Side-chain swaps in a nanobody against an SDR family oxidoreductase

The target is an SDR family NAD(P)-dependent oxidoreductase from an Anaerolineales bacterium.

Target sequence: MINRKHLQGKVVVLISSGQAGSELAVFMAQQGADVALAYERDWRQTAVKTKQQVQALGQRCLLIGTATIDPDITNQIIEYAITIFGKMDAFIDLRVAD

Starting nanobody, numbered sequentially rather than by an antibody scheme: QVQLVESGGGLVQPGGSLRLSCAASGFTFDDSIMYWVRQAPGKGPEWLSHMVVYNGNTKYTDSVKGRFTISRDNAKNTLYLQMNSLKPDDTAVYYCVARLFFVGLRYYWGQGTQVTVSS

Modelled complex:
């Protein structure tokens, strides 16, 4: 990967309810990040495919599945990702951008 | 579906050793935090040890530190507990427990395996 630069060694936690989160996860992995991708259950197939794409880039993708995401679940997602990776460098909630 | 099947329990004399196994299926083993928990008759559950499977980081409660070792074989999706220097107070049902964010954050319990330490 010629252009893997700005996110080498970084851990990014993404909350997504759709395809945009999958695309961002792959983009960040191309930049050298490890990714935790939190998704609602209706998006499980897309999330699994995204994990495979991130792994093919040599990066880690932790999948975090839930039925719905509210503030308490958001806190649980962050704590779980930090427990698994040991840190979190960035948190992006794409649901809030809508 | 998440399945956890423990094995390796039995009767052992004080000072003896046992190795427990936990076969895991139905989830991504590397995405989990795995625990060994025991419950003695008339007592609440005691959370003995855990492993963050991804990186192998472990923690132990003081009562078993130095005597028990948690380990895994990722190729076999299997968690282990090596138990040395066993004492009568170690008599309990031993459970393999997975903490997963699969459909929400939940603990999934195996059925347990009996360990009895008696002369």
């Amino acid at each position: 990967m010629i252009n893997r630069k700005h996110l080498q060694g970084k851990v990014v936690v993404l909350i997504s309810s759709g395809q945009a989160g999958s695309e961002l996860a792959v983009f960040m992995a191309q930049q050298g990040a490890d990714v935790a991708l939190a998704y609602e259950r209706d998006w499980r197939q897309t999330a699994v495919k995204t994990k495979q794409q991130v792994q093919a880039l040599g990066q880690r993708c932790l999948l975090i599945g839930t039925a719905t995401i509210d503030p308490d679940i958001t806190n649980q997602i962050i704590e779980y990702a930090i427990t698994i990776f040991g840190k979190m460098d960035a948190f992006i909630d794409l649901r809030v951008a809508d | 579906q998440v399945q956890l099947v423990e094995s390796g329990g039995g009767l052992v004399q004080p000072g003896g050793s046992l190795r427990l196994s936990c076969a895991a299926s139905g989830f991504t083993f590397d995405d989990s935090i795995m625990y060994w928990v025991r419950q003695a008759p008339g007592k609440g559950p005691e959370w003995l040890s855990h492993m963050v499977v991804y990186n192998g980081n472990t923690k132990y409660t003081d009562s078993v530190k130095g005597r028990f070792t948690i380990s895994r074989d990722n190729a076999k999706n299997t968690l282990y507990l090596q138990m040395n220097s066993l004492k009568p107070d170690d008599t309990a049902v031993y459970y393999c427990v997975a903490r997963l964010f699969f459909v929400g954050l939940r603990y999934y319990w195996g059925q347990g395996t009996q360990v009895t330490v008696s002369s």

All structures and binding outcomes described here are computed, and none has been measured.

The first mutant has tyrosine in place of Asp31 in CDR1 and asparagine in place of Tyr54 in CDR2. Asp31 forms salt bridges with target Lys51 and Arg60, rests on Leu62 and hydrogen bonds through its backbone to Tyr80, while binder Tyr54 lies against target Arg60. The mutant underperforms the starting design in silico. It docks differently, with Tyr31 reaching target Tyr80 and the Gly65 backbone, and Asn54 meeting target Ile84. Losing an acid beside a basic patch may release the original pose. The starting design stays as the current lead.

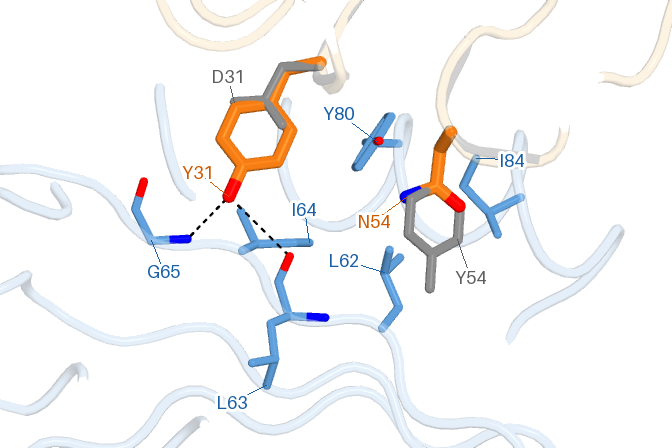
Tyrosine in place of Asp31 and asparagine in place of Tyr54 near target Gly65, Tyr80 and Ile84, with the old binder laid onto the new pose (old side chains gray, new orange, target blue). Only one of the repeated predictions is pictured each time, with dashes for its possible hydrogen bonds; the description keeps to bonds found in a majority of the models.

Serine in place of Asp30 comes with threonine in place of Asn55. The Asp30 backbone hydrogen bonds to target Arg60, and Asn55 only grazes target Ile84. Together the swaps are expected to hurt. Both local contacts survive, but CDR3 loses backbone hydrogen bonds to target Gly65 and Tyr80, while binder Leu105 picks up target Gln76 and Glu79. The cost may therefore arise away from the swapped positions.

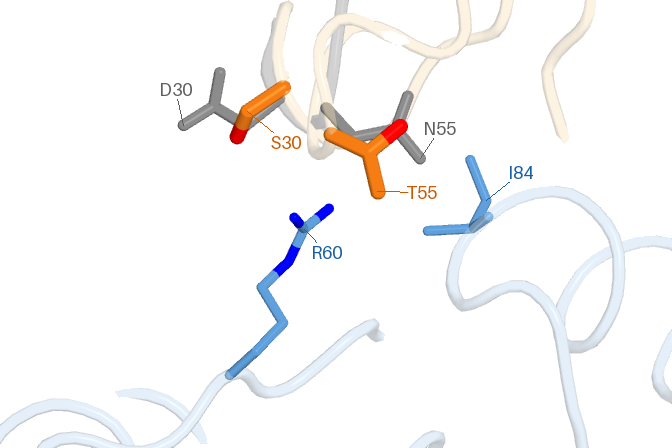
Serine in place of Asp30 and threonine in place of Asn55, with target Arg60 and Ile84.

The next mutant puts valine in place of Ile33 and tyrosine in place of Phe101. Ile33 sits on the target helix at Tyr80, Thr83 and Ile84. Phe101, in CDR3, nestles among target Ile64, Gln76, Ile77 and Tyr80 and pairs its backbone with Gly65. By the model, this mutant is far less likely to bind, and no reliable pose emerges. A shorter side chain on the helix or a hydroxyl in a largely nonpolar pocket could each be responsible.

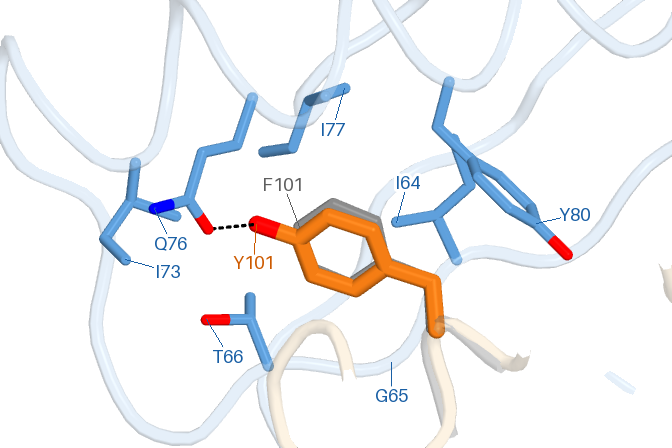
Tyrosine in place of Phe101, among target Ile64, Gln76, Ile77 and Tyr80.

Aspartate in place of Leu105 changes a CDR3 residue that leans on target Tyr80. The swap is predicted to be severely damaging, and the nanobody can no longer be placed with confidence. A short carboxylate is costly to strip of water and probably cannot cover an aromatic ring as leucine does.

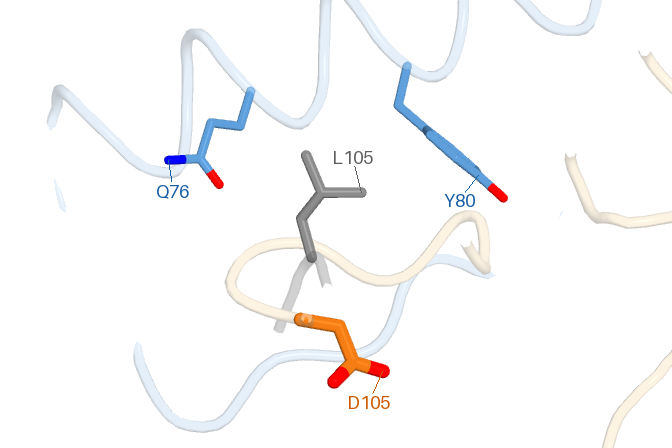
Aspartate in place of Leu105, laid onto the earlier pose beside target Gln76 and Tyr80.

Glutamate in place of Phe102 alters a CDR3 position that only brushes target Tyr39, Gly65 and Thr66. This mutant outperforms the starting design in silico and becomes the current lead. Glutamate makes the same faint contacts, so they do not explain the gain. Plausibly an acid suits the neighborhood of target Arg41 and Arg44 better than a little-used aromatic ring.

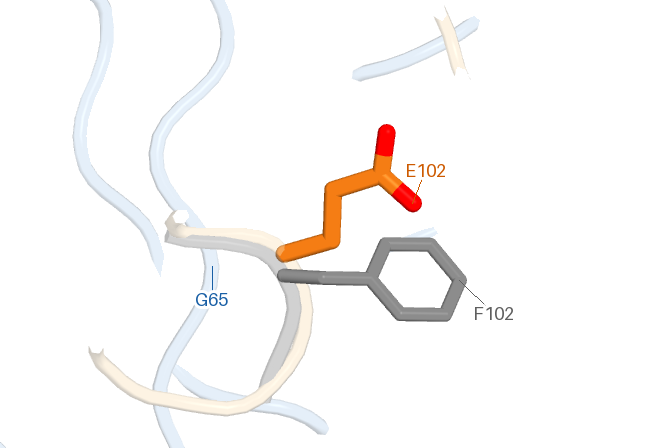
Glutamate in place of Phe102, beside target Gly65.

With Glu102 carried forward, leucine goes in place of Arg99, whose backbone hydrogen bonds to target Tyr80. The swap is predicted to be tolerated, with no clear gain, and is not kept. Leu99 has only marginal contact with that tyrosine, which suggests that neither the arginine nor its hydrogen bond is essential in this setting.

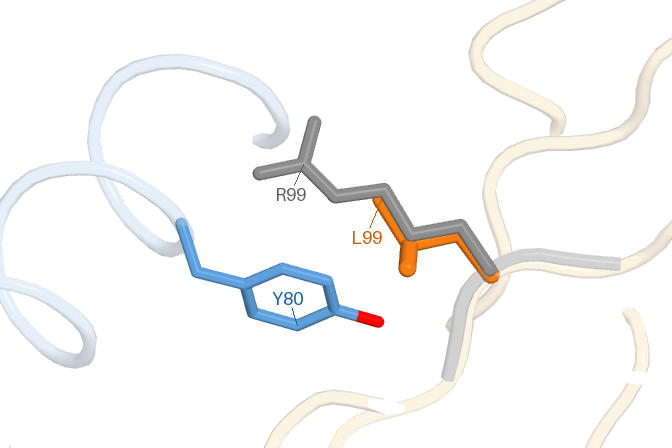
Leucine in place of Arg99, beside target Tyr80.

Glycine in place of Val103 removes a CDR3 side chain at a position that scarcely meets target Gly65. It is expected to reduce affinity sharply, and the model finds no convincing pose. So faint a contact cannot account for the loss. Glycine allows many more backbone conformations, so it may loosen the loop that presents binder Phe101 and Leu105.

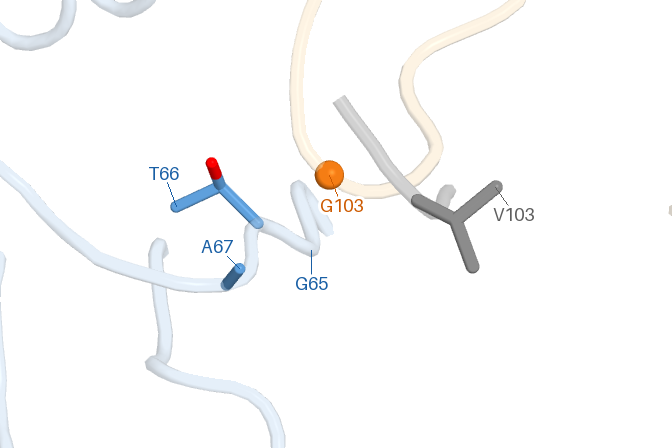
Glycine in place of Val103, laid onto the earlier pose near target Gly65, Thr66 and Ala67.

Tryptophan in place of Val103 is paired with leucine in place of Arg99, changing the light touch on target Gly65 and the residue bonded to target Tyr80. The pair underperforms the current lead in silico. Trp103 spreads over target Arg41, Gly65 and Thr66 and pairs its backbone with Gly65, Leu99 hardly reaches target Tyr80, and binder Asp30 gains a salt bridge to target Arg60. Since Leu99 alone is neutral, the tryptophan or the combination seems at fault, though the added contacts do not show why.

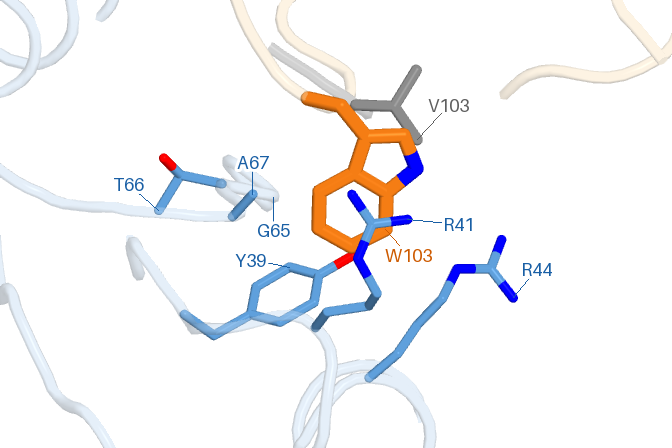
Tryptophan in place of Val103, near target Arg41, Gly65 and Thr66.

Tryptophan in place of Val103 is then combined with isoleucine in place of Tyr54. In the current lead, the valine skims target Gly65 and the tyrosine lies on target Arg60 and Ile84. By the model, this mutant is about equally likely to bind, and it is not adopted. Trp103 covers much the same patch as before, plus target Ala67. Ile54 contacts target Arg60, Leu62 and Phe85, with a backbone hydrogen bond to Arg60. Binder Asp30 and Asp31 give up bonds to that arginine for new ones to target Lys51 and Leu63, respectively, and binder Ile33 leaves target Thr83. Gains and losses may cancel.

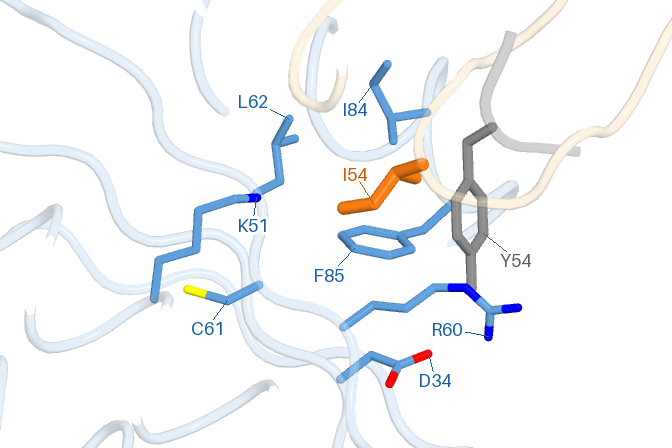
Isoleucine in place of Tyr54, near target Arg60, Leu62, Ile84 and Phe85.

Another mutant has threonine in place of Val52, a CDR2 residue resting on target Ile84, and leucine in place of Arg99, with its backbone bond to target Tyr80. The combination is expected to reduce affinity. Thr52 keeps the valine's contact, while Leu99 again loses the bond. The neutral result for Leu99 alone points toward the more polar threonine or the pairing, but the contacts do not settle it.

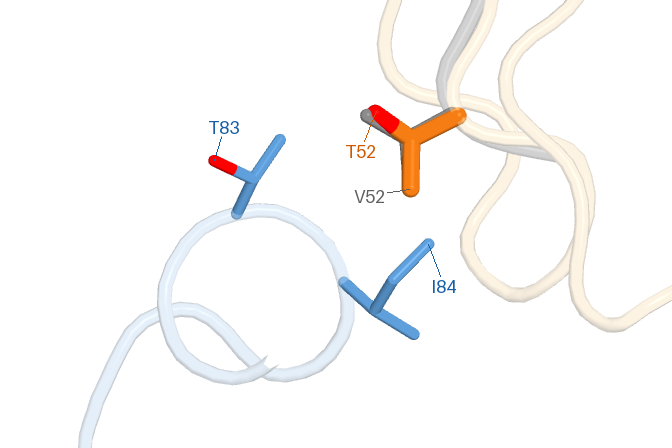
Threonine in place of Val52, beside target Thr83 and Ile84.

Arginine in place of Tyr54 and isoleucine in place of Leu105 change, respectively, the contact with target Arg60 and Ile84 and the contact with target Tyr80. The model makes binding far less likely and offers no dependable pose. Arg54 would bring a positive charge toward target Arg60, and isoleucine branches closer to the backbone than leucine, so repulsion, poor shape or both could contribute.

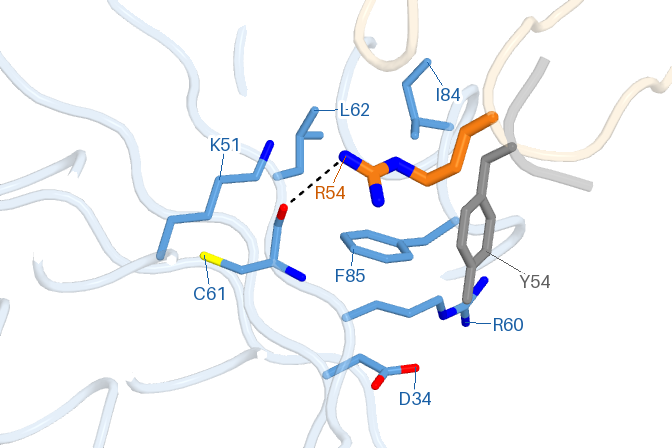
Arginine in place of Tyr54, near target Lys51, Arg60 and Ile84.

Arginine goes in place of Leu100, a CDR3 residue at the very edge of contact with target Tyr80. This is expected to hurt badly. Arg100 is just as peripheral, and salt bridges even appear from binder Asp30 to target Arg60 and from binder Glu102 to target Arg44. The contacts leave the loss unexplained, although a nonpolar residue here may support the loop's own fold.

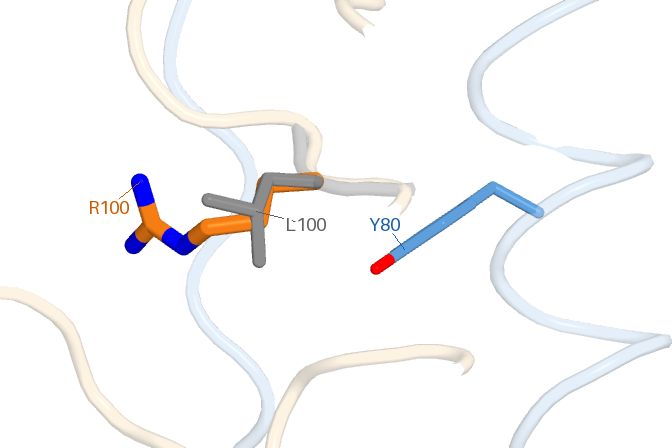
Arginine in place of Leu100, beside target Tyr80.

Isoleucine in place of Ser32 accompanies phenylalanine in place of Leu105. Ser32, in CDR1, lightly touches target Tyr80 and Ile84, and Leu105 sits against the same tyrosine. The mutant underperforms by a wide margin in silico, with its docking left uncertain. Both swaps add bulk around target Tyr80, so crowding is plausible, but neither is tested alone.

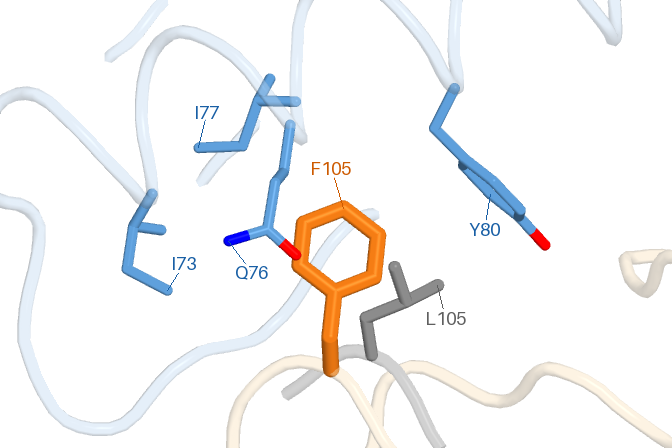
Phenylalanine in place of Leu105, near target Gln76, Ile77 and Tyr80.

Isoleucine in place of Tyr54 is next paired with valine in place of Leu100. The tyrosine contacts target Arg60 and Ile84, and the leucine just reaches target Tyr80. The pair is predicted to be advantageous, and both swaps join Glu102 in the current lead. Ile54 fits against target Arg60 and Leu62 and hydrogen bonds to that arginine through its backbone. Binder Asp30 and Asp31 again release their bonds to it, the former gaining a salt bridge to target Lys51 and the latter a hydrogen bond to the target Leu63 backbone. Val100 remains peripheral. A similar rearrangement brings no net gain alongside Trp103, so the benefit cannot be assigned to Ile54 alone.

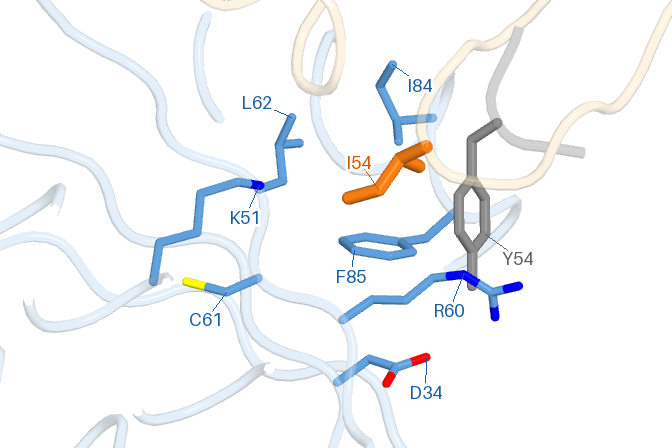
Isoleucine in place of Tyr54, with target Lys51, Arg60 and Leu62.

From this design, a mutant takes asparagine in place of Asp31 and tyrosine in place of Ile54. Asp31 now has a salt bridge to target Lys51, contact with Leu62 and Leu63, and hydrogen bonds to Leu63 and Tyr80, while binder Ile54 holds target Arg60 and Leu62. The swaps are predicted to be highly damaging, and no trustworthy pose results. Since earlier designs dock with Tyr54, the lost charge at position 31 is the likelier cause, though it is not isolated.

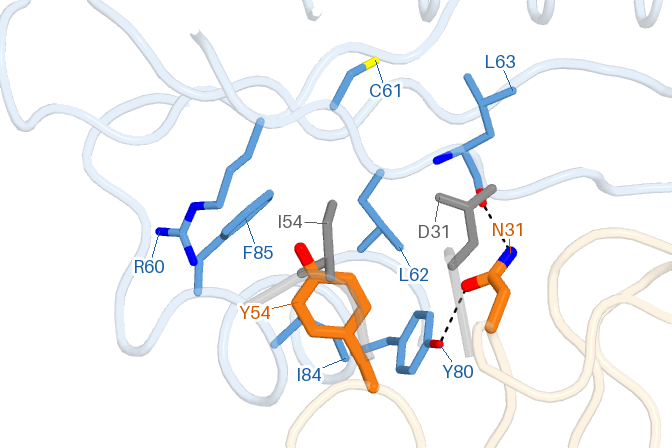
Asparagine in place of Asp31 and tyrosine in place of Ile54, near target Arg60, Leu62, Leu63 and Tyr80.

Within CDR2, isoleucine goes in place of Val52, which touches target Ile84, and arginine in place of Ile54, which touches target Arg60 and Leu62. Affinity is expected to fall steeply, and the model cannot settle on a complex. This echoes the earlier Arg54 mutant and fits repulsion from the target's basic patch, although extra bulk at position 52 may share the blame.

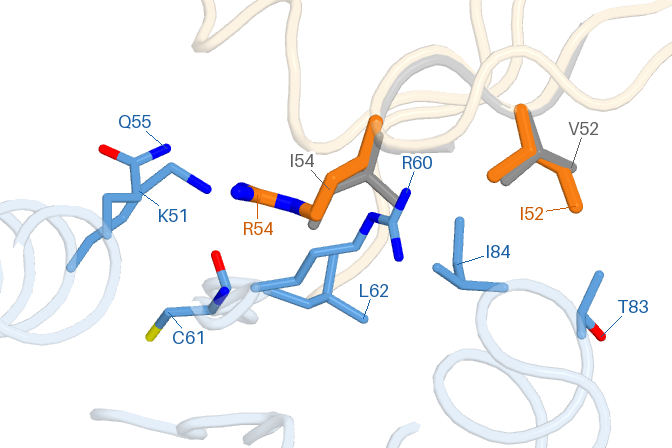
Arginine in place of Ile54 and isoleucine in place of Val52, laid onto the earlier pose near target Arg60, Leu62 and Ile84.

Glutamate in place of Phe101 replaces the ring lodged among target Ile64, Gln76, Ile77 and Tyr80. By the model, the mutant is much less likely to bind and has no well-defined pose. The pocket probably needs nonpolar bulk and penalizes a buried charge. The same swap is favorable one position along, where the ring makes little contact.

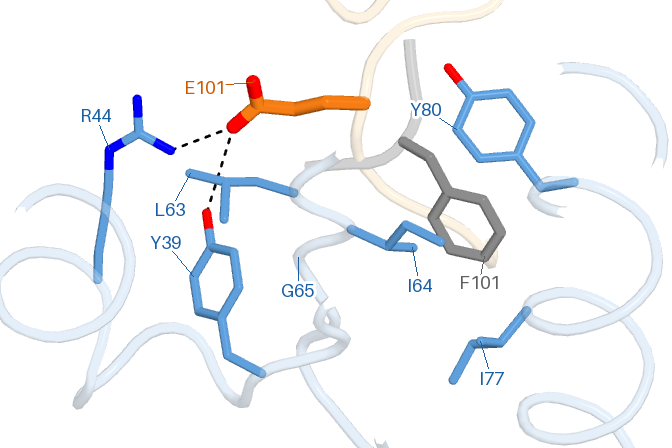
Glutamate in place of Phe101, near target Ile64, Ile77 and Tyr80.

Threonine in place of Val52 is now joined by leucine in place of Val103. Val52 rests on target Ile84, and in the current lead Val103 pairs its backbone with target Gly65. The swaps are expected to enhance affinity, and both are carried forward. Those contacts persist, Leu103 reaches target Arg41, and binder Ile54 adds contact with target Phe85. Leucine may be long enough to lie along the arginine without tryptophan's bulk. It is the more plausible contributor, given the earlier loss with Thr52, but neither swap is tested alone.

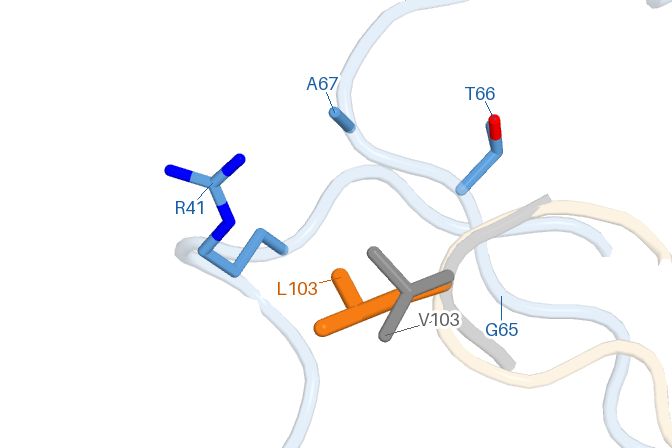
Leucine in place of Val103, near target Arg41, Gly65 and Thr66.

Isoleucine in place of Thr52 comes with tyrosine in place of Ile54. Thr52 touches target Ile84, and Ile54 sits among target Arg60, Cys61, Leu62 and Phe85. This mutant greatly underperforms the current lead in silico. Ile52 adds target Thr83, while Tyr54 lies on target Arg60, Ile84 and Phe85 without the backbone hydrogen bond or the strand contacts. Binder Asp30 loses target Lys51, and binder Asp31 no longer presses on target Leu63. The larger CDR2 side chains may be nudging CDR1 out of position.

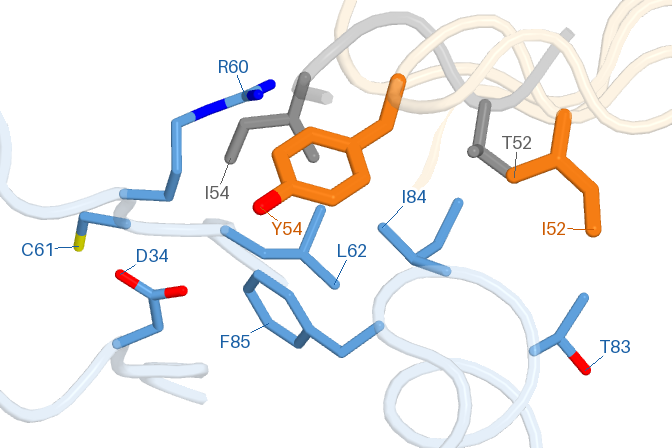
Tyrosine in place of Ile54 and isoleucine in place of Thr52, near target Arg60, Thr83, Ile84 and Phe85.

The best design overall carries Thr52, Ile54, Val100, Glu102 and Leu103. By the model it is far more likely to bind than the starting nanobody, and its interface is predicted with confidence.

Final sequence: QVQLVESGGGLVQPGGSLRLSCAASGFTFDDSIMYWVRQAPGKGPEWLSHMTVINGNTKYTDSVKGRFTISRDNAKNTLYLQMNSLKPDDTAVYYCVARVFELGLRYYWGQGTQVTVSS

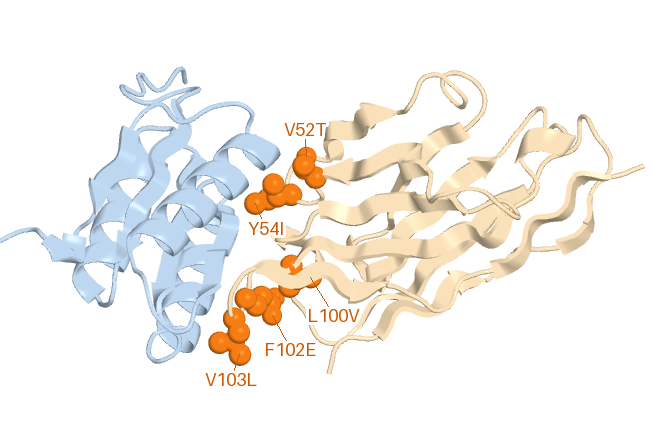
The whole final complex, with the target pale blue, the binder pale orange and the side chains that differ from the start as orange spheres.

The predictions favor a binder that covers the target helix around Tyr80 and Ile84 with nonpolar side chains. Binder Phe101 and Leu105 have the clearest support, and Ile33 lies on the same helix. The CDR3 backbone at positions 101, 103 and 104 hydrogen bonds to target Gly65. Around it, the model prefers a small nonpolar residue at 100, glutamate at 102, which in the final design forms a salt bridge with target Arg44, and a medium aliphatic residue at 103 against target Arg41. Binder Arg99 ends up bridging to target Glu79, though it appears replaceable in an earlier design.

At the target's basic patch, the predictions favor aspartates at binder positions 30 and 31 facing target Lys51, isoleucine at 54 against target Arg60, Leu62 and Phe85, and a compact residue at 52 on target Ile84. Single swaps argue against acids at binder positions 101 and 105, arginine at 100 and glycine at 103. Paired swaps add less certain warnings against removing the charge at 31, placing arginine at 54, enlarging 52, using tryptophan at 103 or reshaping Leu105. Extra contacts alone are a poor guide, since several mutants gain them and still underperform in silico.